# Side-chain choices in a minibinder for a JAB domain-containing protein

The binder covers a surface made of an exposed strand edge, a largely hydrophobic patch of helix beside it, and a proline-containing loop, with acidic residues around the rim. This surface belongs to a JAB domain-containing protein from Euryarchaeota, and the binder is a 69-residue minibinder.

Target sequence: MIRIDNDLIDFISNAAKNTYPNEFAAFLREDKGIISEVVLSPFSIFGKNSSTISHFSLPIDHTIIGSVHSHPGRNGNPSEGDLNFFSRYGKVHIIVRYPYEQDDYFVYSRSGESLEYEIIWAL

Starting binder sequence: RRISEYELVHLAVPKEKFTEVVMRIAQLPGVEAQQVGVGFVIVFIPKDDPNLDEIVRRSREIWREIVNW

Predicted starting complex, target first:
Amino acid sequence: MIRIDNDLIDFISNAAKNTYPNEFAAFLREDKGIISEVVLSPFSIFGKNSSTISHFSLPIDHTIIGSVHSHPGRNGNPSEGDLNFFSRYGKVHIIVRYPYEQDDYFVYSRSGESLEYEIIWAL
Amino acid sequence: RRISEYELVHLAVPKEKFTEVVMRIAQLPGVEAQQVGVGFVIVFIPKDDPNLDEIVRRSREIWREIVNW
């Protein structure tokens, strides 16, 4: 069961909306078994290439467990390029589709298999 | 580049201000990355940037304007 912090979901949704129609992309960090942080760059927000997270030059360490990126359309499925990236860059990957609401989030394994997840609310 | 090669600017940011702070700071030349966590944003600036002190100062100014107003 993948666990994602609600405040992170809110941030990602807002970032995707502000980046639309371009794709927002960032790396995910886990703390105590909960995906609660992202690492991003100006390229994450102002980048010109859709779905190209591999161009990041970020301070990545072993606490980075995966990635998130947005799709500007209704398709929440990974592309061939997404699957190639997932196989190389972490174990958990999130795609959020337009219009970036809570039911627009899809979580995938390194191999592109759909994973179940739950949203964790702060105490 | 390794994390030890960055100057880190730690900013306390309430969750409702994350987007405004992050988007504004991302526009500063020399900011290579930001980390968003629970109640904070960390700004990553290369220690070897010739404008390091100015970028740190501008990051704090932006933060003050958004969070402390």
């Amino acid at each position: 069961m993948i666990r994602i912090d609600n405040d992170l979901i809110d941030f990602i949704s807002n970032a995707a909306k502000n980046t639309y129609p371009n794709e927002f992309a960032a790396f995910l960090r886990e703390d105590k078994g909960i995906i609660s942080e992202v690492v991003l760059s100006p390229f994450s927000i102002f980048g010109k290439n859709s779905s190209t997270i591999s161009h990041f030059s970020l301070p990545i360490d072993h606490t980075i467990i995966g990635s998130v990126h947005s799709h500007p359309g209704r398709n929440g499925n990974p592309s061939e390029g997404d699957l190639n990236f997932f196989s190389r860059y972490g174990k958990v990957h999130i795609i959020v589709r337009y219009p970036y609401e809570q039911d627009d989030y899809f979580v995938y394994s390194r191999s592109g298999e759909s994973l179940e997840y739950e949203i964790i609310w702060a105490l | 580049r390794r994390i030890s090669e960055y100057e880190l600017v730690h900013l306390a940011v309430p969750k409702e201000k994350f987007t405004e702070v992050v988007m504004r700071i991302a526009q500063l030349p020399g900011v290579e990355a930001q980390q968003v966590g629970v109640g904070f944003v960390i700004v990553f600036i290369p220690k070897d940037d010739p404008n390091l002190d100015e970028i740190v100062r501008r990051s704090r100014e932006i933060w003050r304007e958004i969070v402390n107003w």

At the start, Q34 and V36 in the binder's second strand form backbone hydrogen bonds with target L40 and V38. The binder's first helix lies across target D7, F11, N14, A15, I45 and F46, while several other binder residues gather around target P59. Both chains have a valine numbered 38, so each is identified by its chain.

All structures and outcomes here are computed rather than measured, and a change in binding reflects how a structure prediction model rates that variant's interface.

## Design 1: T19H and V36L

What happens when the binder takes T19H in its first helix and V36L in its second strand?

Result: Predicted binding is far weaker than for the starting design, which is kept. Originally, binder T19 rests against target N14, and binder V36 against target F11 and V38. The variant cannot be placed reliably on the target, so there are no new contacts to show which substitution is responsible.

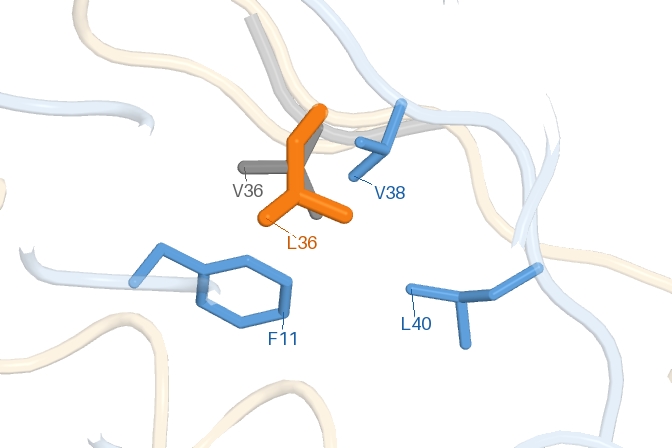
V36L is overlaid on the earlier pose, with the old side chain in gray, the new one in orange, and target F11, V38 and L40 in blue. In every panel, a dashed line is a polar contact in that particular model; only those that persist from model to model count as bonds in the text.

## Design 2: F18I

How does the binder respond to F18I in its first helix?

Result: The substitution is predicted to be very harmful, and the starting design stays. Binder F18 lies against target F11, whereas the isoleucine variant has no dependable binding position. Isoleucine is still hydrophobic but is smaller and branched, so the starting interface may rely on the broader aromatic ring.

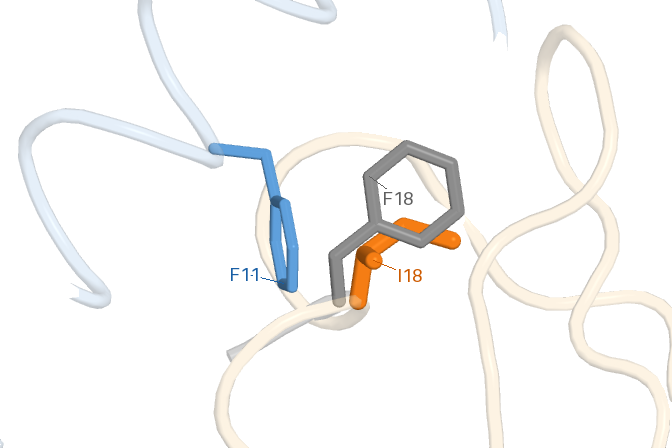
F18I is overlaid on the earlier pose beside target F11.

## Design 3: Q34D and V38N

What follows from Q34D in the binder's second strand and V38N in the loop after it?

Result: The pair scores far below the starting design and is dropped. Binder Q34 pairs its backbone with target L40 and packs against it, while binder V38 only grazes target S36. The variant's placement is too uncertain to read contacts from. A charged aspartate, which also suits strands poorly, could be costly beside leucine, but its effect cannot be separated from that of V38N.

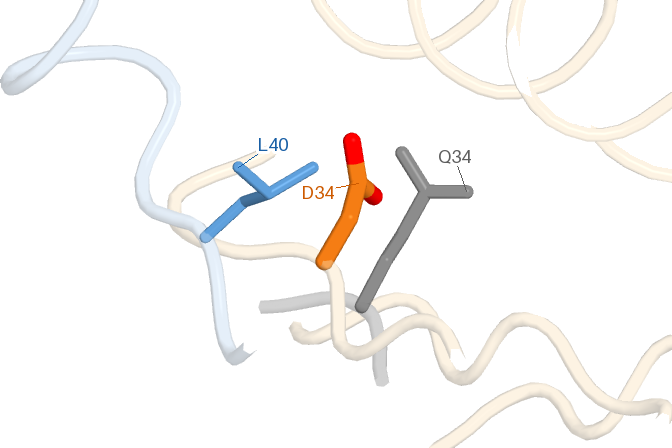
Q34D is shown next to target L40.

## Design 4: Q34F

What does Q34F do at the same strand position?

Result: The modelled interface improves, making this the best design so far. Binder F34 keeps the backbone hydrogen bond and packing with target L40 and also reaches target P42. A nonpolar ring probably suits this leucine and proline surface better than a polar amide does.

Elsewhere, binder I3 gains target P59 and binder A26 gains target P42, while binder V22 and M23 lose target L40 and A15, respectively.

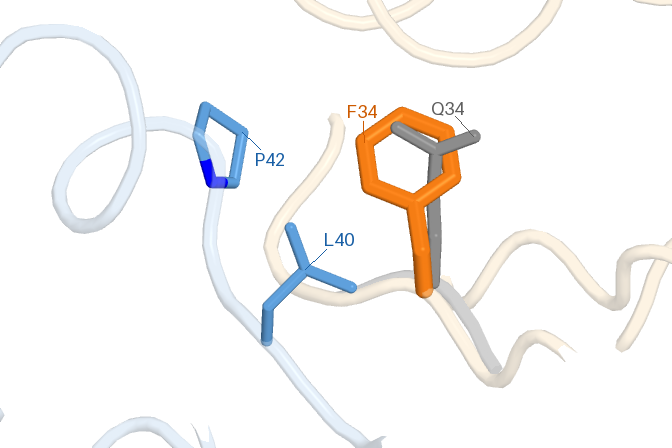
Q34F is shown with target L40 and P42.

## Design 5: T19L

With Q34F in place, what is the effect of T19L in the first helix?

Result: Predicted binding is stronger, and T19L is carried forward with Q34F. Where threonine touches only target N14, leucine spreads over target F11, N14, A15 and N18, although binder M23 loses touch with target I45. The longer nonpolar side chain likely fills the space between the two helices more fully, and leucine is also a better helix former.

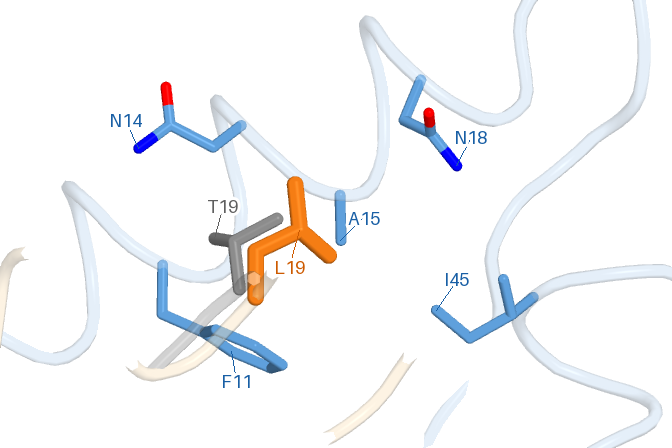
T19L is shown among target F11, N14, A15, N18 and I45.

## Design 6: V38R

How does a positive charge in the binder's loop, V38R, fare?

Result: It is predicted to be harmless, scoring about level with the best design so far, and is not kept. Binder V38 brushes target D5 and S36, and the arginine forms a salt bridge with target D5. The charges match, but an exposed ion pair may gain little over leaving both groups in water.

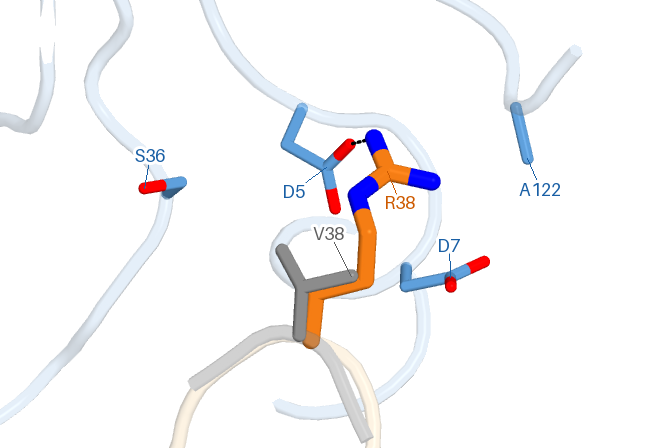
V38R is shown near target D5, D7, S36 and A122.

## Design 7: M23K and V36F

What comes of pairing M23K in the first helix with V36F in the second strand?

Result: The modelled interaction gets much weaker, and neither substitution is kept. Beforehand, binder M23 touches target N18 and binder V36 sits against target F11 and V38. Afterwards, no trustworthy arrangement of the complex emerges. Either the new charge or the bulky ring could be at fault.

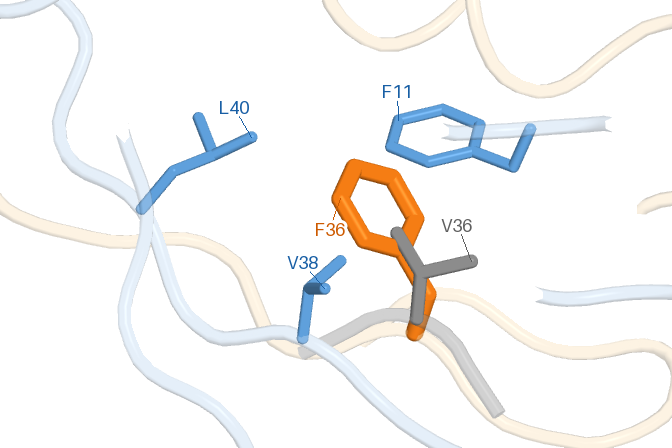
V36F is shown with target F11, V38 and L40.

## Design 8: V36Y

What happens when V36Y is the only substitution?

Result: It scores far below the best design so far and is set aside. Tyrosine retains valine's packing against target F11 and V38 and the backbone hydrogen bond to the latter, and it adds target L8. These contacts do not explain the loss. One possibility is that the space fits a small branched residue, and a large ring with a polar tip strains the strand pairing.

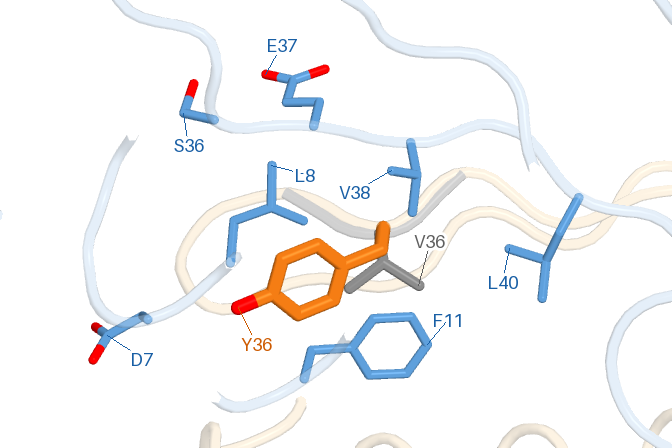
V36Y is shown with target residues including L8, F11, V38 and L40.

## Design 9: Q35Y

How does the neighbouring strand position take Q35Y?

Result: The modelled interface deteriorates, so glutamine stays. Binder Q35 hydrogen bonds to target E37 and lies against target V39. Tyrosine keeps the V39 contact, but trades the E37 bond for one with target D61 and leans on target R29.

Binder R1 also gains a backbone hydrogen bond with target I60, and binder M23 regains target I45, while binder I3 and F34 lose target P59 and P42, respectively. The new contacts apparently do not make up for those given up.

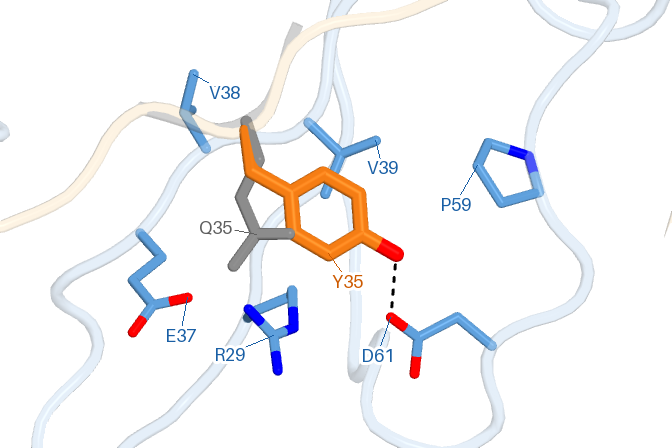
Q35Y is shown with target residues including R29, E37, V39 and D61.

## Design 10: Q27Y

What does Q27Y in the binder's first helix change?

Result: Predicted binding is about the same, and the best design so far stands. Glutamine only skims target F46, whereas tyrosine packs against it. Two aromatic rings are a reasonable match, but this contact may be too peripheral to matter much.

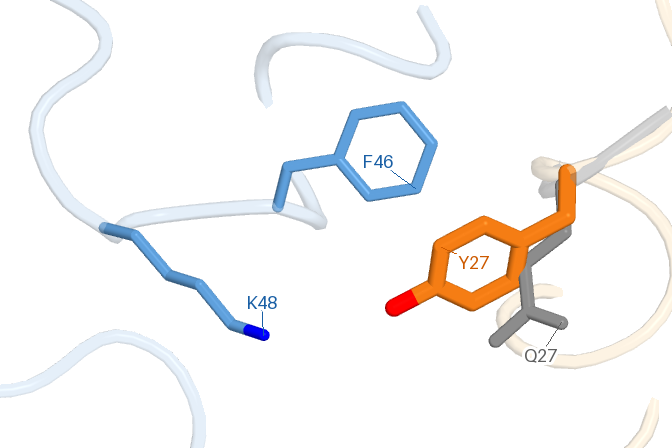
Q27Y is shown beside target F46 and K48.

## Design 11: F18I and V38R

What do F18I and V38R do together in a binder carrying Q34F and T19L?

Result: The modelled interaction gets stronger, and both substitutions join the best design so far. Binder I18 touches target F11, as phenylalanine does. In place of valine's faint contacts, binder R38 forms salt bridges with target D5 and D7 and packs against target D7 and L123. Binder K15 and V36 stop packing against target D7 and V38, respectively, but keep their polar links to them.

Neither substitution can take the credit alone: V38R is neutral in design 6, and F18I is very harmful in design 2. Perhaps binder L19 and F34 now make the ring at position 18 dispensable, and the smaller residue lets arginine settle between the two aspartates.

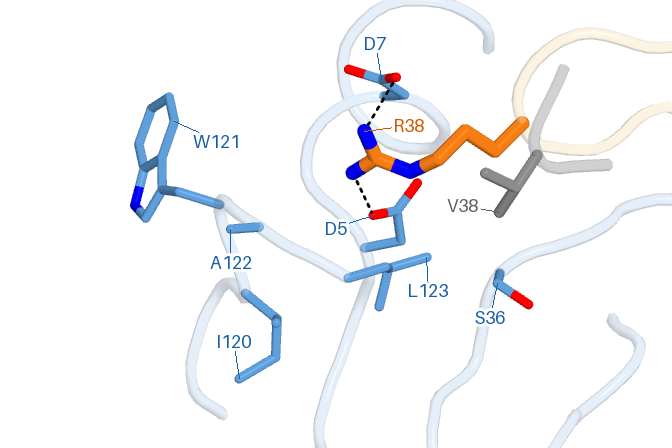
V38R is shown with target residues including D5, D7, S36 and L123.

## Design 12: Q27I and A33I

What is the effect of two isoleucines, Q27I in the first helix and A33I in the second strand?

Result: The pair scores about level with the best design so far and is not adopted. Binder position 27 still meets target F46, position 33 still meets target P59, and binder V36 recovers its packing against target V38. The isoleucines find no new partners, which may be why the added hydrophobicity makes little difference.

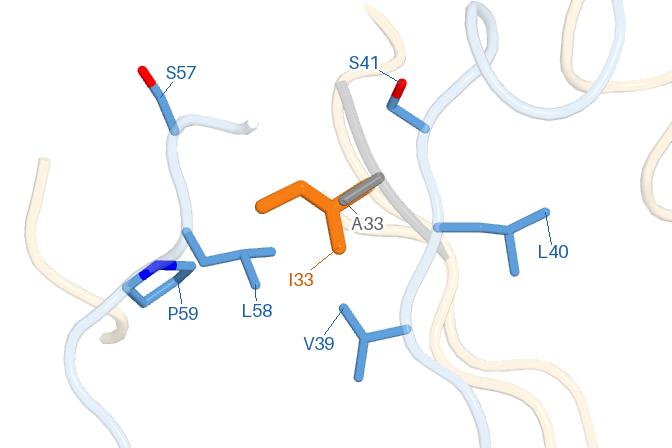
A33I is shown with target residues including V39, S57, L58 and P59.

## Design 13: A26L and Q35F

How does the binder fare with A26L in the first helix and Q35F in the second strand?

Result: Predicted binding is weaker, and both are dropped. Leucine adds target I45 to alanine's contacts with target P42 and F46. Phenylalanine keeps target V39 and adds target R29 and P59, but cannot make glutamine's hydrogen bond to target E37. Binder V36 regains packing against target V38, and binder F34 loses target P42.

Design 9 loses the same E37 and P42 contacts, which casts suspicion on the ring at position 35, though A26L may contribute.

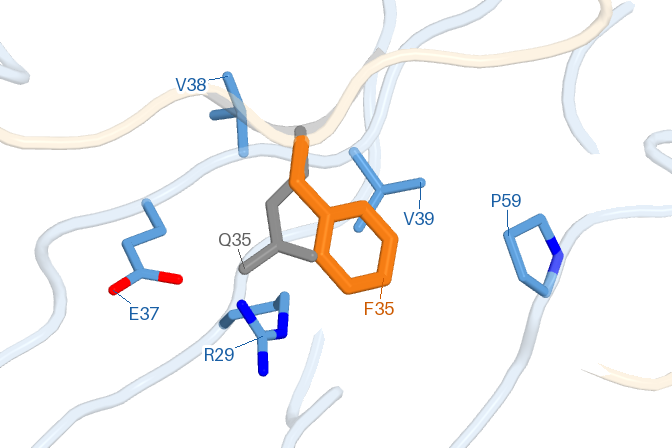
Q35F is shown with target R29, E37, V38, V39 and P59.

## Design 14: F44I

What happens with F44I in the binder's third strand?

Result: The substitution is predicted to be harmless, but it brings no gain and is not kept. Binder F44 rests on target P59, while isoleucine makes no consistent contact with the target. Binder A33 also loses target P59, so this part of the packing around the proline seems to contribute little.

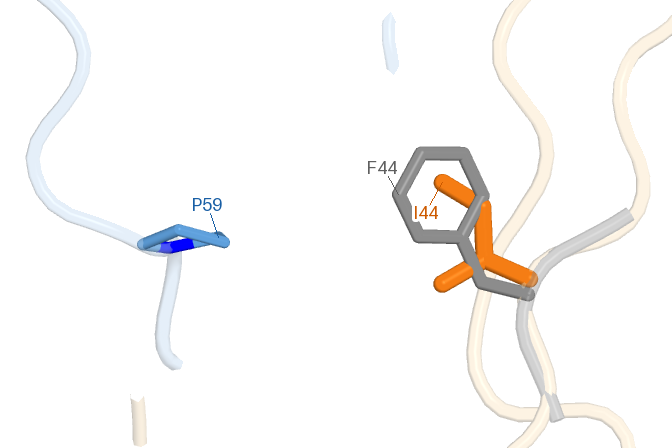
F44I is shown next to target P59.

## Design 15: F34Y

What does adding a hydroxyl group through F34Y do in the second strand?

Result: The modelled interaction gets weaker, and phenylalanine stays. Tyrosine preserves the backbone hydrogen bond with target L40 and the packing against target L40 and P42, and it also touches target S41. The contacts offer no clear cause, though the hydroxyl may be partly shielded from water without gaining a hydrogen bond in return.

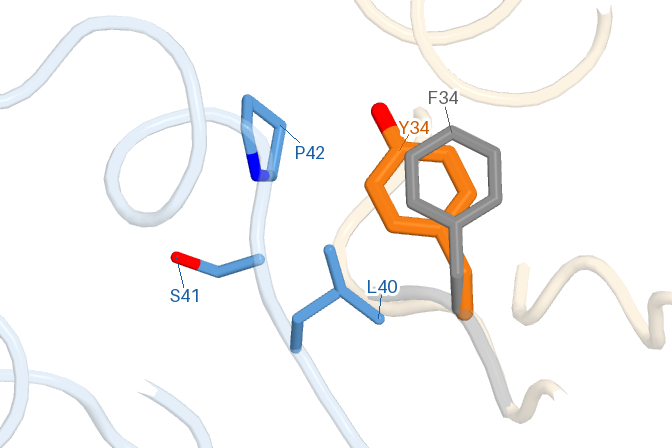
F34Y is shown with target L40, S41 and P42.

## Design 16: Q35R

How does the second strand respond to Q35R?

Result: Predicted binding is essentially unchanged, so glutamine is retained. Arginine stays against target V39 and replaces the hydrogen bond to target E37 with a salt bridge. It also lies against the positively charged target R29, so attraction and repulsion may roughly cancel.

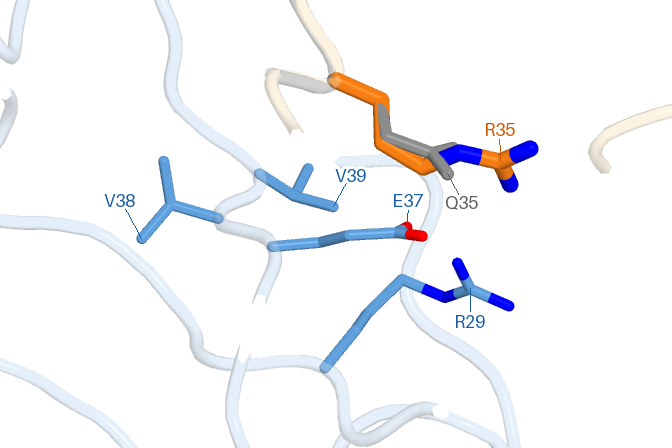
Q35R is shown with target R29, E37, V38 and V39.

## Design 17: Q27M

What does Q27M do in the first helix?

Result: It scores about the same as the best design so far and is not carried forward. Glutamine now packs against target F46, and methionine makes only a glancing contact there. As with tyrosine and isoleucine, the side chain at this binder position appears to have little influence.

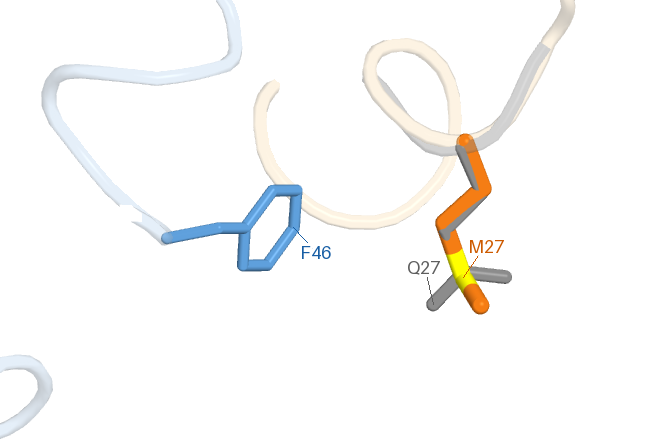
Q27M is shown beside target F46.

## Design 18: K15R and V36F

What follows from K15R in the first helix together with V36F in the second strand?

Result: The modelled interface deteriorates sharply, and neither is kept. Binder R15 preserves lysine's salt bridge with target D7 and packs against that residue, while binder R38 stops packing there. Binder F36 keeps target F11 and the backbone bond to target V38, and adds packing against target V38 and L40.

The two effects are not separated, but every design with a larger residue at position 36 fares much worse, which suggests crowding there.

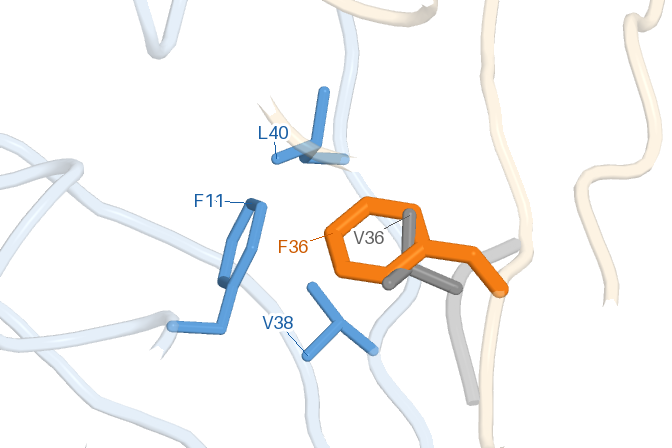
V36F is shown against target F11, V38 and L40.

## Which design ranks highest?

Design 11 is the best overall. It carries F18I, T19L, Q34F and V38R, its interface is modelled with confidence, and its predicted binding is far stronger than that of the starting design.

Final binder sequence: RRISEYELVHLAVPKEKILEVVMRIAQLPGVEAFQVGRGFVIVFIPKDDPNLDEIVRRSREIWREIVNW

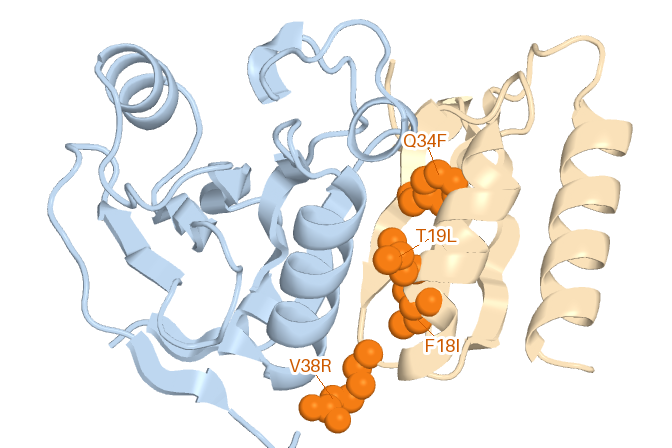
The whole final complex is shown with the target in pale blue, the binder in pale orange, and the side chains that differ from the start as orange spheres.

## What does this target want from a binder?

The predictions favor a binder strand whose positions 34 and 36 pair with the backbone of target L40 and V38. Position 34 does best with phenylalanine against target L40 and P42. Position 35 suits a side chain that can bond to target E37, such as glutamine or arginine, and position 36 suits a compact valine beside target F11.

On the binder's helix, the predictions favor leucine at 19 across target F11, N14 and A15, and a hydrophobic residue at 18. Isoleucine there is favored only in the design that also has L19, F34 and an R38 facing target D5 and D7. Binder positions 27, 33 and 44 tolerate the substitutions tried without benefiting from them.

The choices to avoid, by these predictions, are a larger residue at binder position 36, an aromatic ring at 35, a hydroxyl on the ring at 34, and shrinking position 18 in an otherwise unchanged binder. Several lower-ranked designs touch more of the target, so fit and chemical match appear to matter more than added contact.